# A helical minibinder against the copper resistance protein NlpE

The target is NlpE from Psychroflexus: MKNILMFILVATLLSSCTKTKKQEQKEEKQEKQEEVIDNHTSQISLDWAGTYQGVIPCADCPGIEMTVKLSEDQSIEIKSVYQDKDTEFIEDSEFEWLDDGLRIYSEVDKQKYYFKIEENQIVFLDQEGNKIDSDLNYTLKKQTNEN

The starting binder has 73 residues: DEEEELELLLRIFDRAIKEIERKIKEEEKKDGGGGSSEQVQILKDILKKMQKAMFMLYLAYPEYIERRIKERQ

Structure prediction before any mutation:
């Protein structure tokens, strides 16, 4: 049937586009990836363990008050309080460092979380682990009161 | 239009969350404000999952959360 042929043609065109972009970027990234695992990563250089807090965007409330605790054993605790709502969540999981030693990944309640670990703060990343390009706040500041 | 479909899905999702919130408030009034009935806890668990799913969707589509916040004002 001619309809099946048209579907096959569309699929091959899409594959060709993605392969060309991926192939070019992959070759450059492969050569540079082995140089990143050293003294200048957040994992090695920063005092990243601690509690981080901030207010991030909420689609249906003024903001989400989030408290994220990162522990030395790579456990993570996320507390979320939705402003002007009686909605509060506390969840525990584990996190992994990405190969760059700058970002972490965690699956909490089947949802994927990526954070960029920086000096005295962490930043929410998008679902691909990339920076969110927005004027809204996605930064949680490290709390200095650890006692 | 894919953008229109995504916006429609996000608004349906938002509406569902509001309906669950309304139902929780109604059930809590019946229980004298305790919020400990089995139905209330089930609704709160569903709400938690839907709120987190919506948060994740807006992380993927940050221009839509900016639009949504502006509409609220």
């Amino acid at each position: 049937m001619k309809n099946i042929l048209m579907f096959i043609l569309v699929a091959t065109l899409l594959s060709s586009c993605t392969k060309t972009k991926k192939q070019e970027q992959k070759e450059e990234k492969q050569e540079k990836q082995e140089e990143v695992i050293d003294n200048h990563t957040s994992q090695i250089s920063l005092d990243w363990a601690g509690t981080y807090q901030g207010v991030i965007p909420c689609a249906d409330c003024p903001g989400i008050e989030m408290t994220v605790k990162l522990s030395e054993d790579q456990s993570i605790e996320i507390k979320s309080v939705y402003q002007d709502k009686d909605t509060e969540f506390i969840e525990d999981s584990e996190f992994e460092w990405l190969d760059d030693g700058l970002r972490i990944y965690s699956e909490v309640d089947k949802q994927k979380y990526y954070f960029k670990i920086e000096e005295n703060q962490i930043v929410f990343l998008d679902q691909e682990g990339n920076k969110i390009d927005s004027d809204l706040n996605y930064t949680l500041k490290k709390q200095t009161n650890e006692n | 239009d894919e953008e229109e479909e995504l916006e429609l899905l996000l608004r349906i999702f938002d509406r569902a969350i509001k309906e669950i919130e309304r139902k929780i408030k109604e059930e809590e009034k019946k229980d004298g404000g305790g919020g400990s009935s089995e139905q209330v806890q089930i609704l709160k668990d569903i709400l938690k999952k839907m709120q987190k799913a919506m948060f994740m969707l807006y992380l993927a589509y940050p221009e839509y959360i900016e639009r949504r916040i502006k509409e609220r004002q």

The site combines target strands carrying I56, I64, F89, Y113 and F124 with loops that include P57–C61, L125–E128 and I132–L136. Binder helix 2 lies across the strands, helix 3 meets the loops around target A59 and L136, and helix 1 reaches target K85.

All structures and binding effects described here come from prediction, with no laboratory measurement behind them. Each round edits the best binder so far, called the reference.

## Helix 1, away from the target

Round 1 makes F13→I, which raises predicted binding. Neither side chain keeps a lasting contact with the target. Elsewhere, binder Q51 gains hydrogen bonds to target D60 and K85, while binder E21 stops packing against that lysine, so the benefit is probably indirect. The variant becomes the reference.

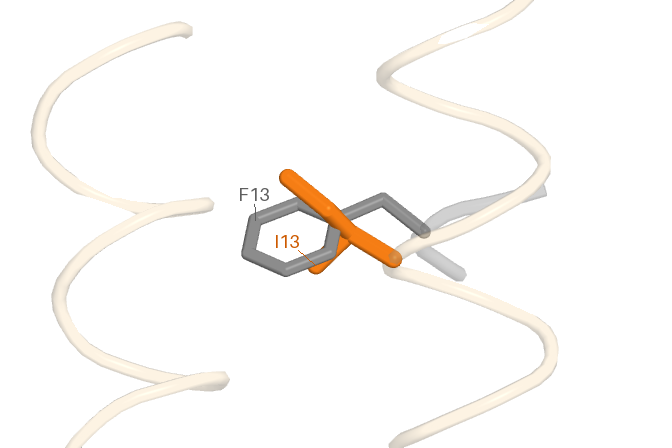
F13→I, with the old side chain gray and the new one orange; target residues, blue in close-ups, are too distant to appear here. Throughout, dashed lines are the polar contacts of just the one model drawn; the text goes by what most predictions agree on, which may be fewer bonds.

In round 2, K23→L leaves the binder about as potent as the reference in predicted binding. Position 23 stays clear of the target with either residue, which may be why its charge matters little. The edit is not kept.

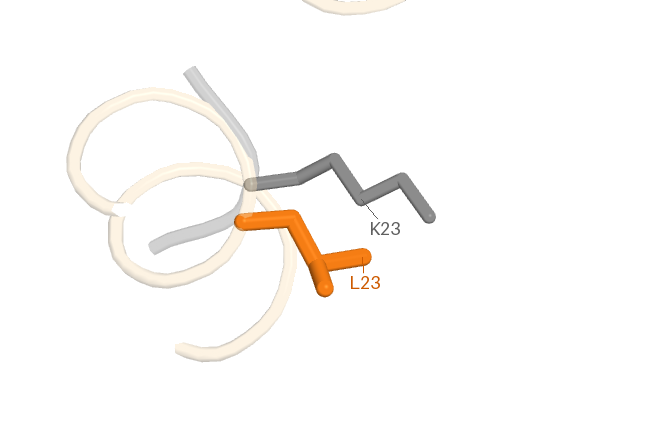
K23→L, with no target residue near enough to be drawn.

## The loops around target A59 and Q127

When R72→N is modelled in round 3, the complex is destabilized. Binder R72 hydrogen-bonds to the backbone of target C58, A59 and C61, whereas asparagine only grazes A59. The shorter amide apparently cannot match the reach of arginine and its array of hydrogen-bond donors. R72 stays.

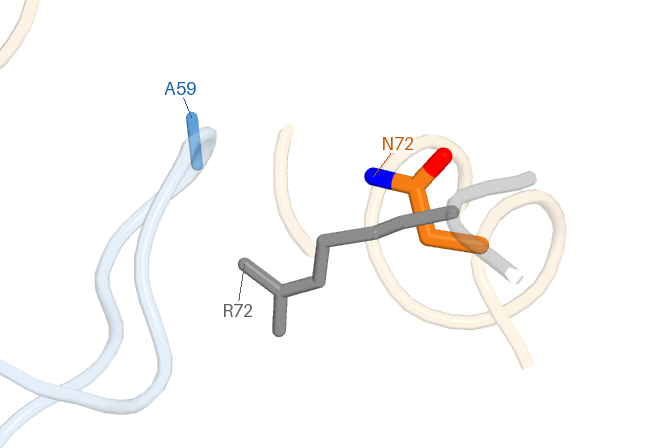
R72→N beside target A59, with the old binder overlaid on the new pose.

Round 4 brings K48→R/A53→T/A60→D, and predicted affinity goes up. Binder R48 rests on target F89 as the lysine does, and T53 makes a faint new contact with target Q111. Where alanine merely lies against target Q127, binder D60 also hydrogen-bonds to its side chain and backbone. These bonds may outweigh repulsion from nearby target D126, though no edit is isolated. All three enter the reference.

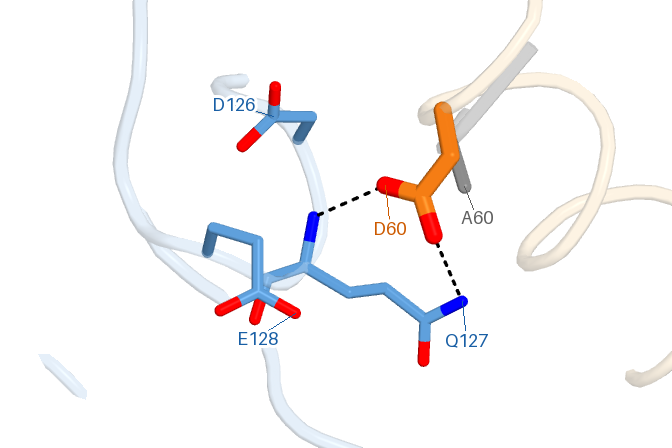
Binder A60→D with target D126, Q127 and E128.

## The hydrophobic centre and its rim

In round 5, the computed effect of F55→W/E66→A/R72→M on binding is strongly detrimental. Binder W55 keeps the phenylalanine's contacts with target I56, I64 and F124 and adds Y113. However, A66 loses the hydrogen bond to target S134, and M72 trades the arginine's backbone bonds for packing against target A59 and D60. Lost polar anchors, an oversized ring or both could be responsible. The reference stands.

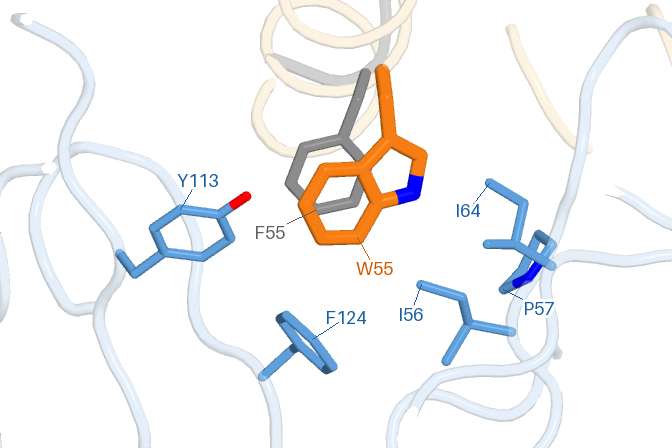
F55→W among target I56, P57, I64, Y113 and F124, with the old binder overlaid on the new pose.

Judged against the reference, round 6's Q51→N/L59→R/I69→Y variant has a far looser predicted hold. In the reference, Q51 touches target Y82, L59 sits against target I132 and Y138, and I69 meets target L136. The variant cannot be placed reliably, so its contacts are unknown. A charge at the nonpolar seat of L59 is one plausible cause. The edits are dropped.

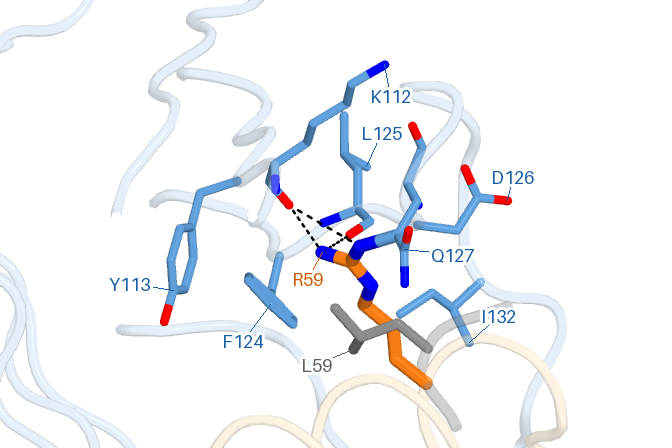
L59→R with target K112, Y113, F124, L125, D126, Q127 and I132.

Round 7 tries F55→L/E66→L/R72→M, which lowers predicted binding. Binder L55 reaches target I56 but no longer I64 or F124. L66 stays against target L136 without bonding to S134, and M72 again lacks the backbone bonds. The loss is milder than in round 5, which shares M72, so the difference lies with position 55, 66 or both. Nothing is kept.

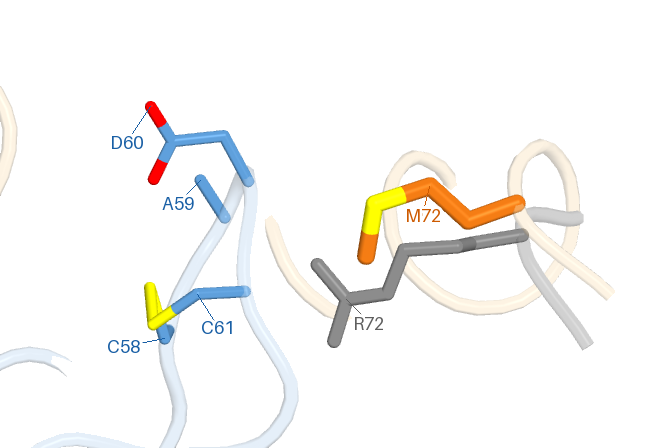
R72→M beside target C58, A59, D60 and C61, with the old binder overlaid on the new pose.

In round 8, E21→A/R48→K/I69→L is expected to render the binder much less potent at binding. Binder A21 gives up the salt bridge to target K85, and K48 only brushes target E88 and F89, whereas arginine packs against that ring. L69 preserves the contact with target L136. Weaker rim contacts may explain the loss, despite the removal of a like charge near target D60. The reference is unchanged.

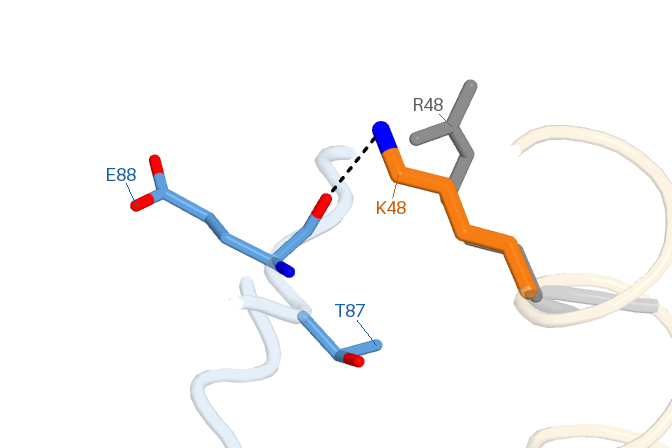
R48→K near target T87 and E88, with the old binder overlaid on the new pose.

Modelling R68→F in round 9 destabilizes the complex. Both residues lie against target A59, but only arginine hydrogen-bonds to its backbone, and binder M54 also loses touch with it. As in round 3, this loop seems to favor a long hydrogen-bond donor. R68 stays.

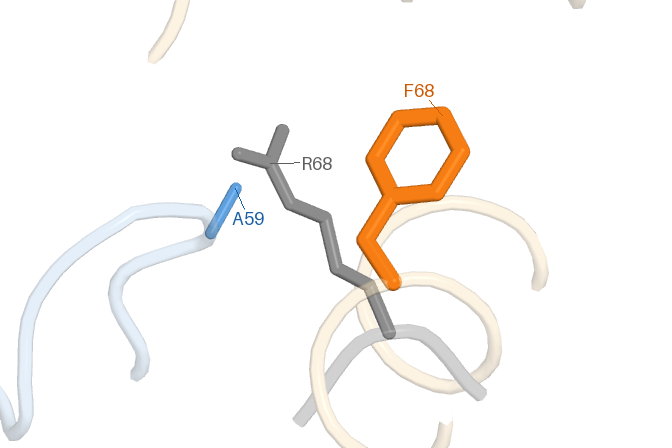
R68→F beside target A59, with the old binder overlaid on the new pose.

## The surface between target Q111 and Q127

Round 10 introduces M50→L/M56→F/L57→I, and predicted affinity rises. Binder position 50 remains off the target, and 57 still just grazes target Q127. F56 meets the same target residues as methionine: Q111, K112, Y113 and Q127. Nearby, binder K52 gains hydrogen bonds to target S80 and Y113, giving up its bond to the V108 backbone and its packing against Q111 and Y113. A rigid ring may fit this surface better, but the credit cannot be divided. All three edits are carried forward.

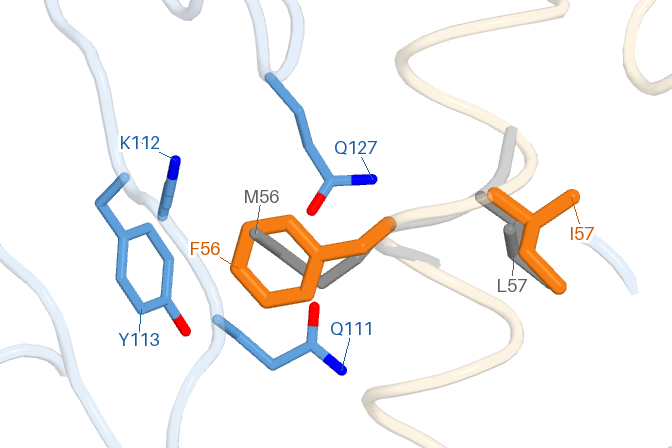
M56→F/L57→I with target Q111, K112, Y113 and Q127.

In round 11, the modelled effect of E21→D/F56→M/E66→R is detrimental. The shorter binder D21 loses the salt bridge to target K85, while R66 exchanges the bond to target S134 for a salt bridge with D135. M56 keeps the ring's partners, but binder K52 loses its bonds to target S80 and Y113, hinting that position 56 influences that lysine. The edits are discarded.

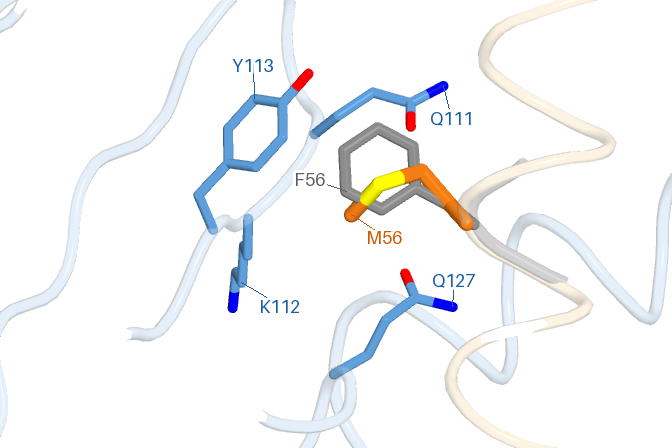
F56→M with target Q111, K112, Y113 and Q127, with the old binder overlaid on the new pose.

Round 12's F56→A/R68→F/R72→N variant has a looser predicted hold than the reference. Of the ring's partners, binder A56 retains only target Q127. F68 and N72, each unfavorable alone, remove the arginines' backbone bonds to the loop around target A59, so the alanine's own cost is unclear. The reference stands.

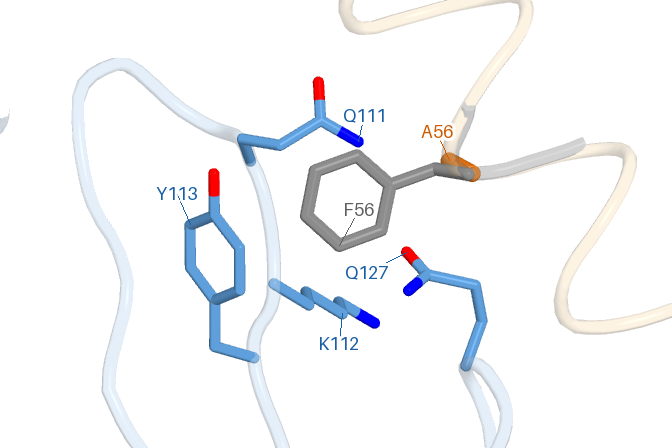
F56→A with target Q111, K112, Y113 and Q127.

## Along helix 2 and into helix 3

In round 13, Q51→M/F56→V/Y58→D sharply lowers predicted binding. Binder M51 lies against target Y82, T87 and F89 but lacks the glutamine's hydrogen bond to target D60, and V56 touches only target Q127. D58 hydrogen-bonds to the backbone of target A59 and, through its own backbone, to target Y138. These new bonds seem a poor exchange for the packing of the aromatic rings. Nothing is carried forward.

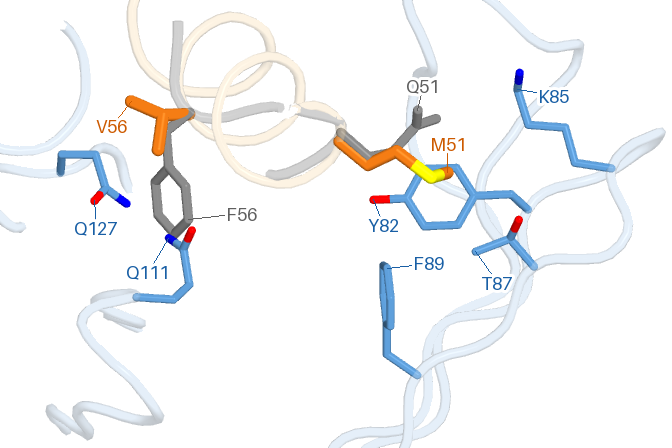
Q51→M/F56→V with target Y82, K85, T87, F89, Q111 and Q127, with the old binder overlaid on the new pose.

Round 14's D60→G/E66→D/R72→V is predicted to make a far less potent binder. Binder G60 lets go of target Q127, D66 no longer bonds to target S134, and V72 leaves the loop around target A59. The binder also shifts on the target, plausibly because several polar anchors vanish together. The edits are dropped.

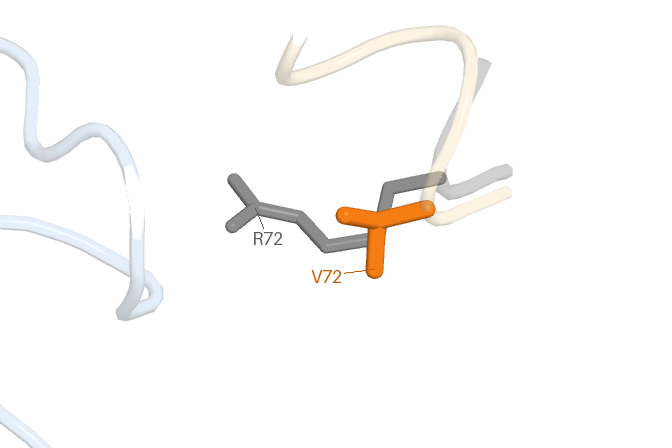
R72→V, with the old binder overlaid on the new pose and no target residue near enough to be drawn.

When Q51→L is modelled in round 15, the stability of the complex is essentially unaffected. Leucine keeps the packing against target Y82 and F89 but cannot bond to target D60. Binder K52 also loses its bonds to target S80 and Y113, while binder I69 gains contact with target L136. These hydrogen bonds therefore appear dispensable or readily offset. The reference keeps Q51.

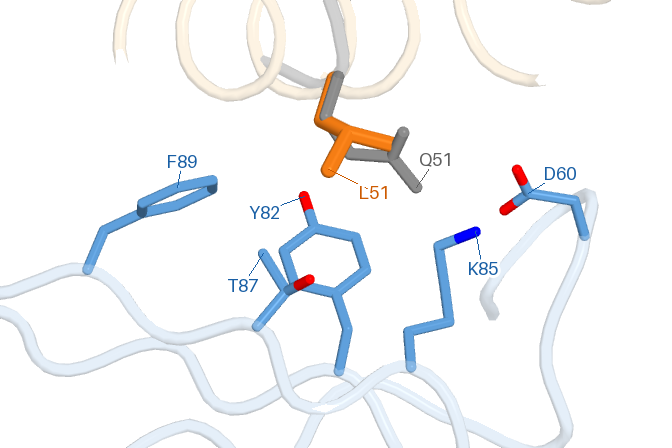
Q51→L with target D60, Y82, K85, T87 and F89, with the old binder overlaid on the new pose.

In round 16, predicted affinity for F56→R/Y58→H/I65→A falls steeply. Binder R56 retains target Q111 and Q127 but loses K112 and Y113. H58 still rests on target A59, whereas A65 abandons the isoleucine's contacts with target P57, C58 and A59. Reduced nonpolar packing on both sides of the site is a likely cause. The variant is set aside.

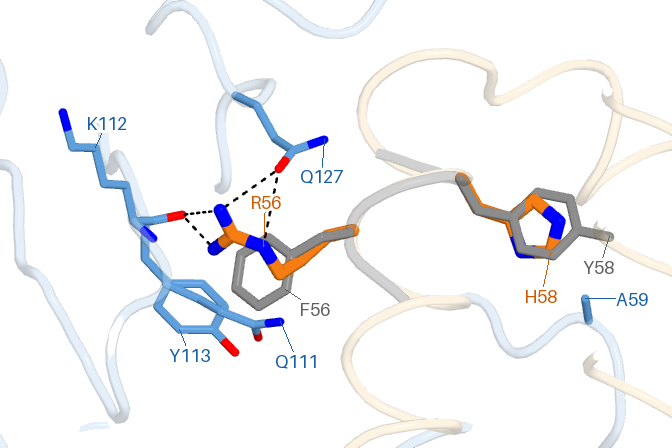
F56→R/Y58→H with target A59, Q111, K112, Y113 and Q127.

## The interface as a whole

The best design is that of round 10, predicted to bind far better than the start. It carries F13→I/K48→R/M50→L/A53→T/M56→F/L57→I/A60→D.

Its sequence is: DEEEELELLLRIIDRAIKEIERKIKEEEKKDGGGGSSEQVQILKDILRKLQKTMFFIYLDYPEYIERRIKERQ

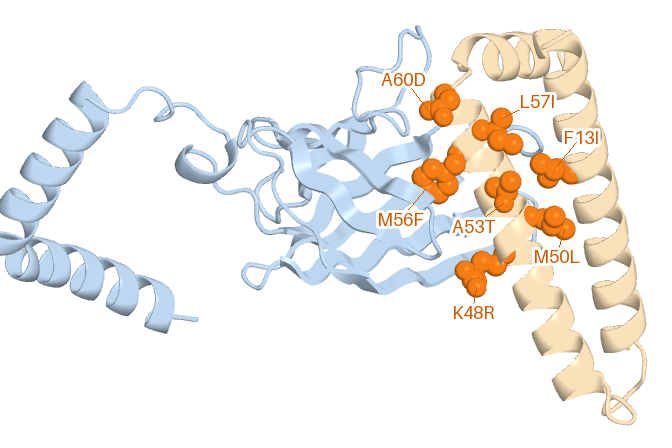
The final complex, with the target pale blue, the binder pale orange and side chains that differ from the start as orange spheres.

The predictions favor a hydrophobic centre: binder F55 against target I56, I64 and F124, F56 across target Q111–Y113 and Q127, and L59 against target I132 and Y138. Binder Y58 and I65 supply bulk beside target A59. These preferences are inferred from combined edits.

At the rim, the predictions favor polar side chains with enough reach. The clearest cases, each tested alone, are binder R68 and R72, which bond to the backbone of the loop around target A59. Combined edits also support binder E21 by target K85, R48 by target F89 and D109, binder D60 by target Q127, and E66 by target S134. Binder positions 23 and 51 tolerate leucine, and isoleucine is preferred to phenylalanine at 13, outside the interface.

The changes to avoid, as modelled, are those that strip the arginines' backbone bonds, shorten the rim glutamates, resize the central rings, shrink I65 or bring charge into the hydrophobic centre.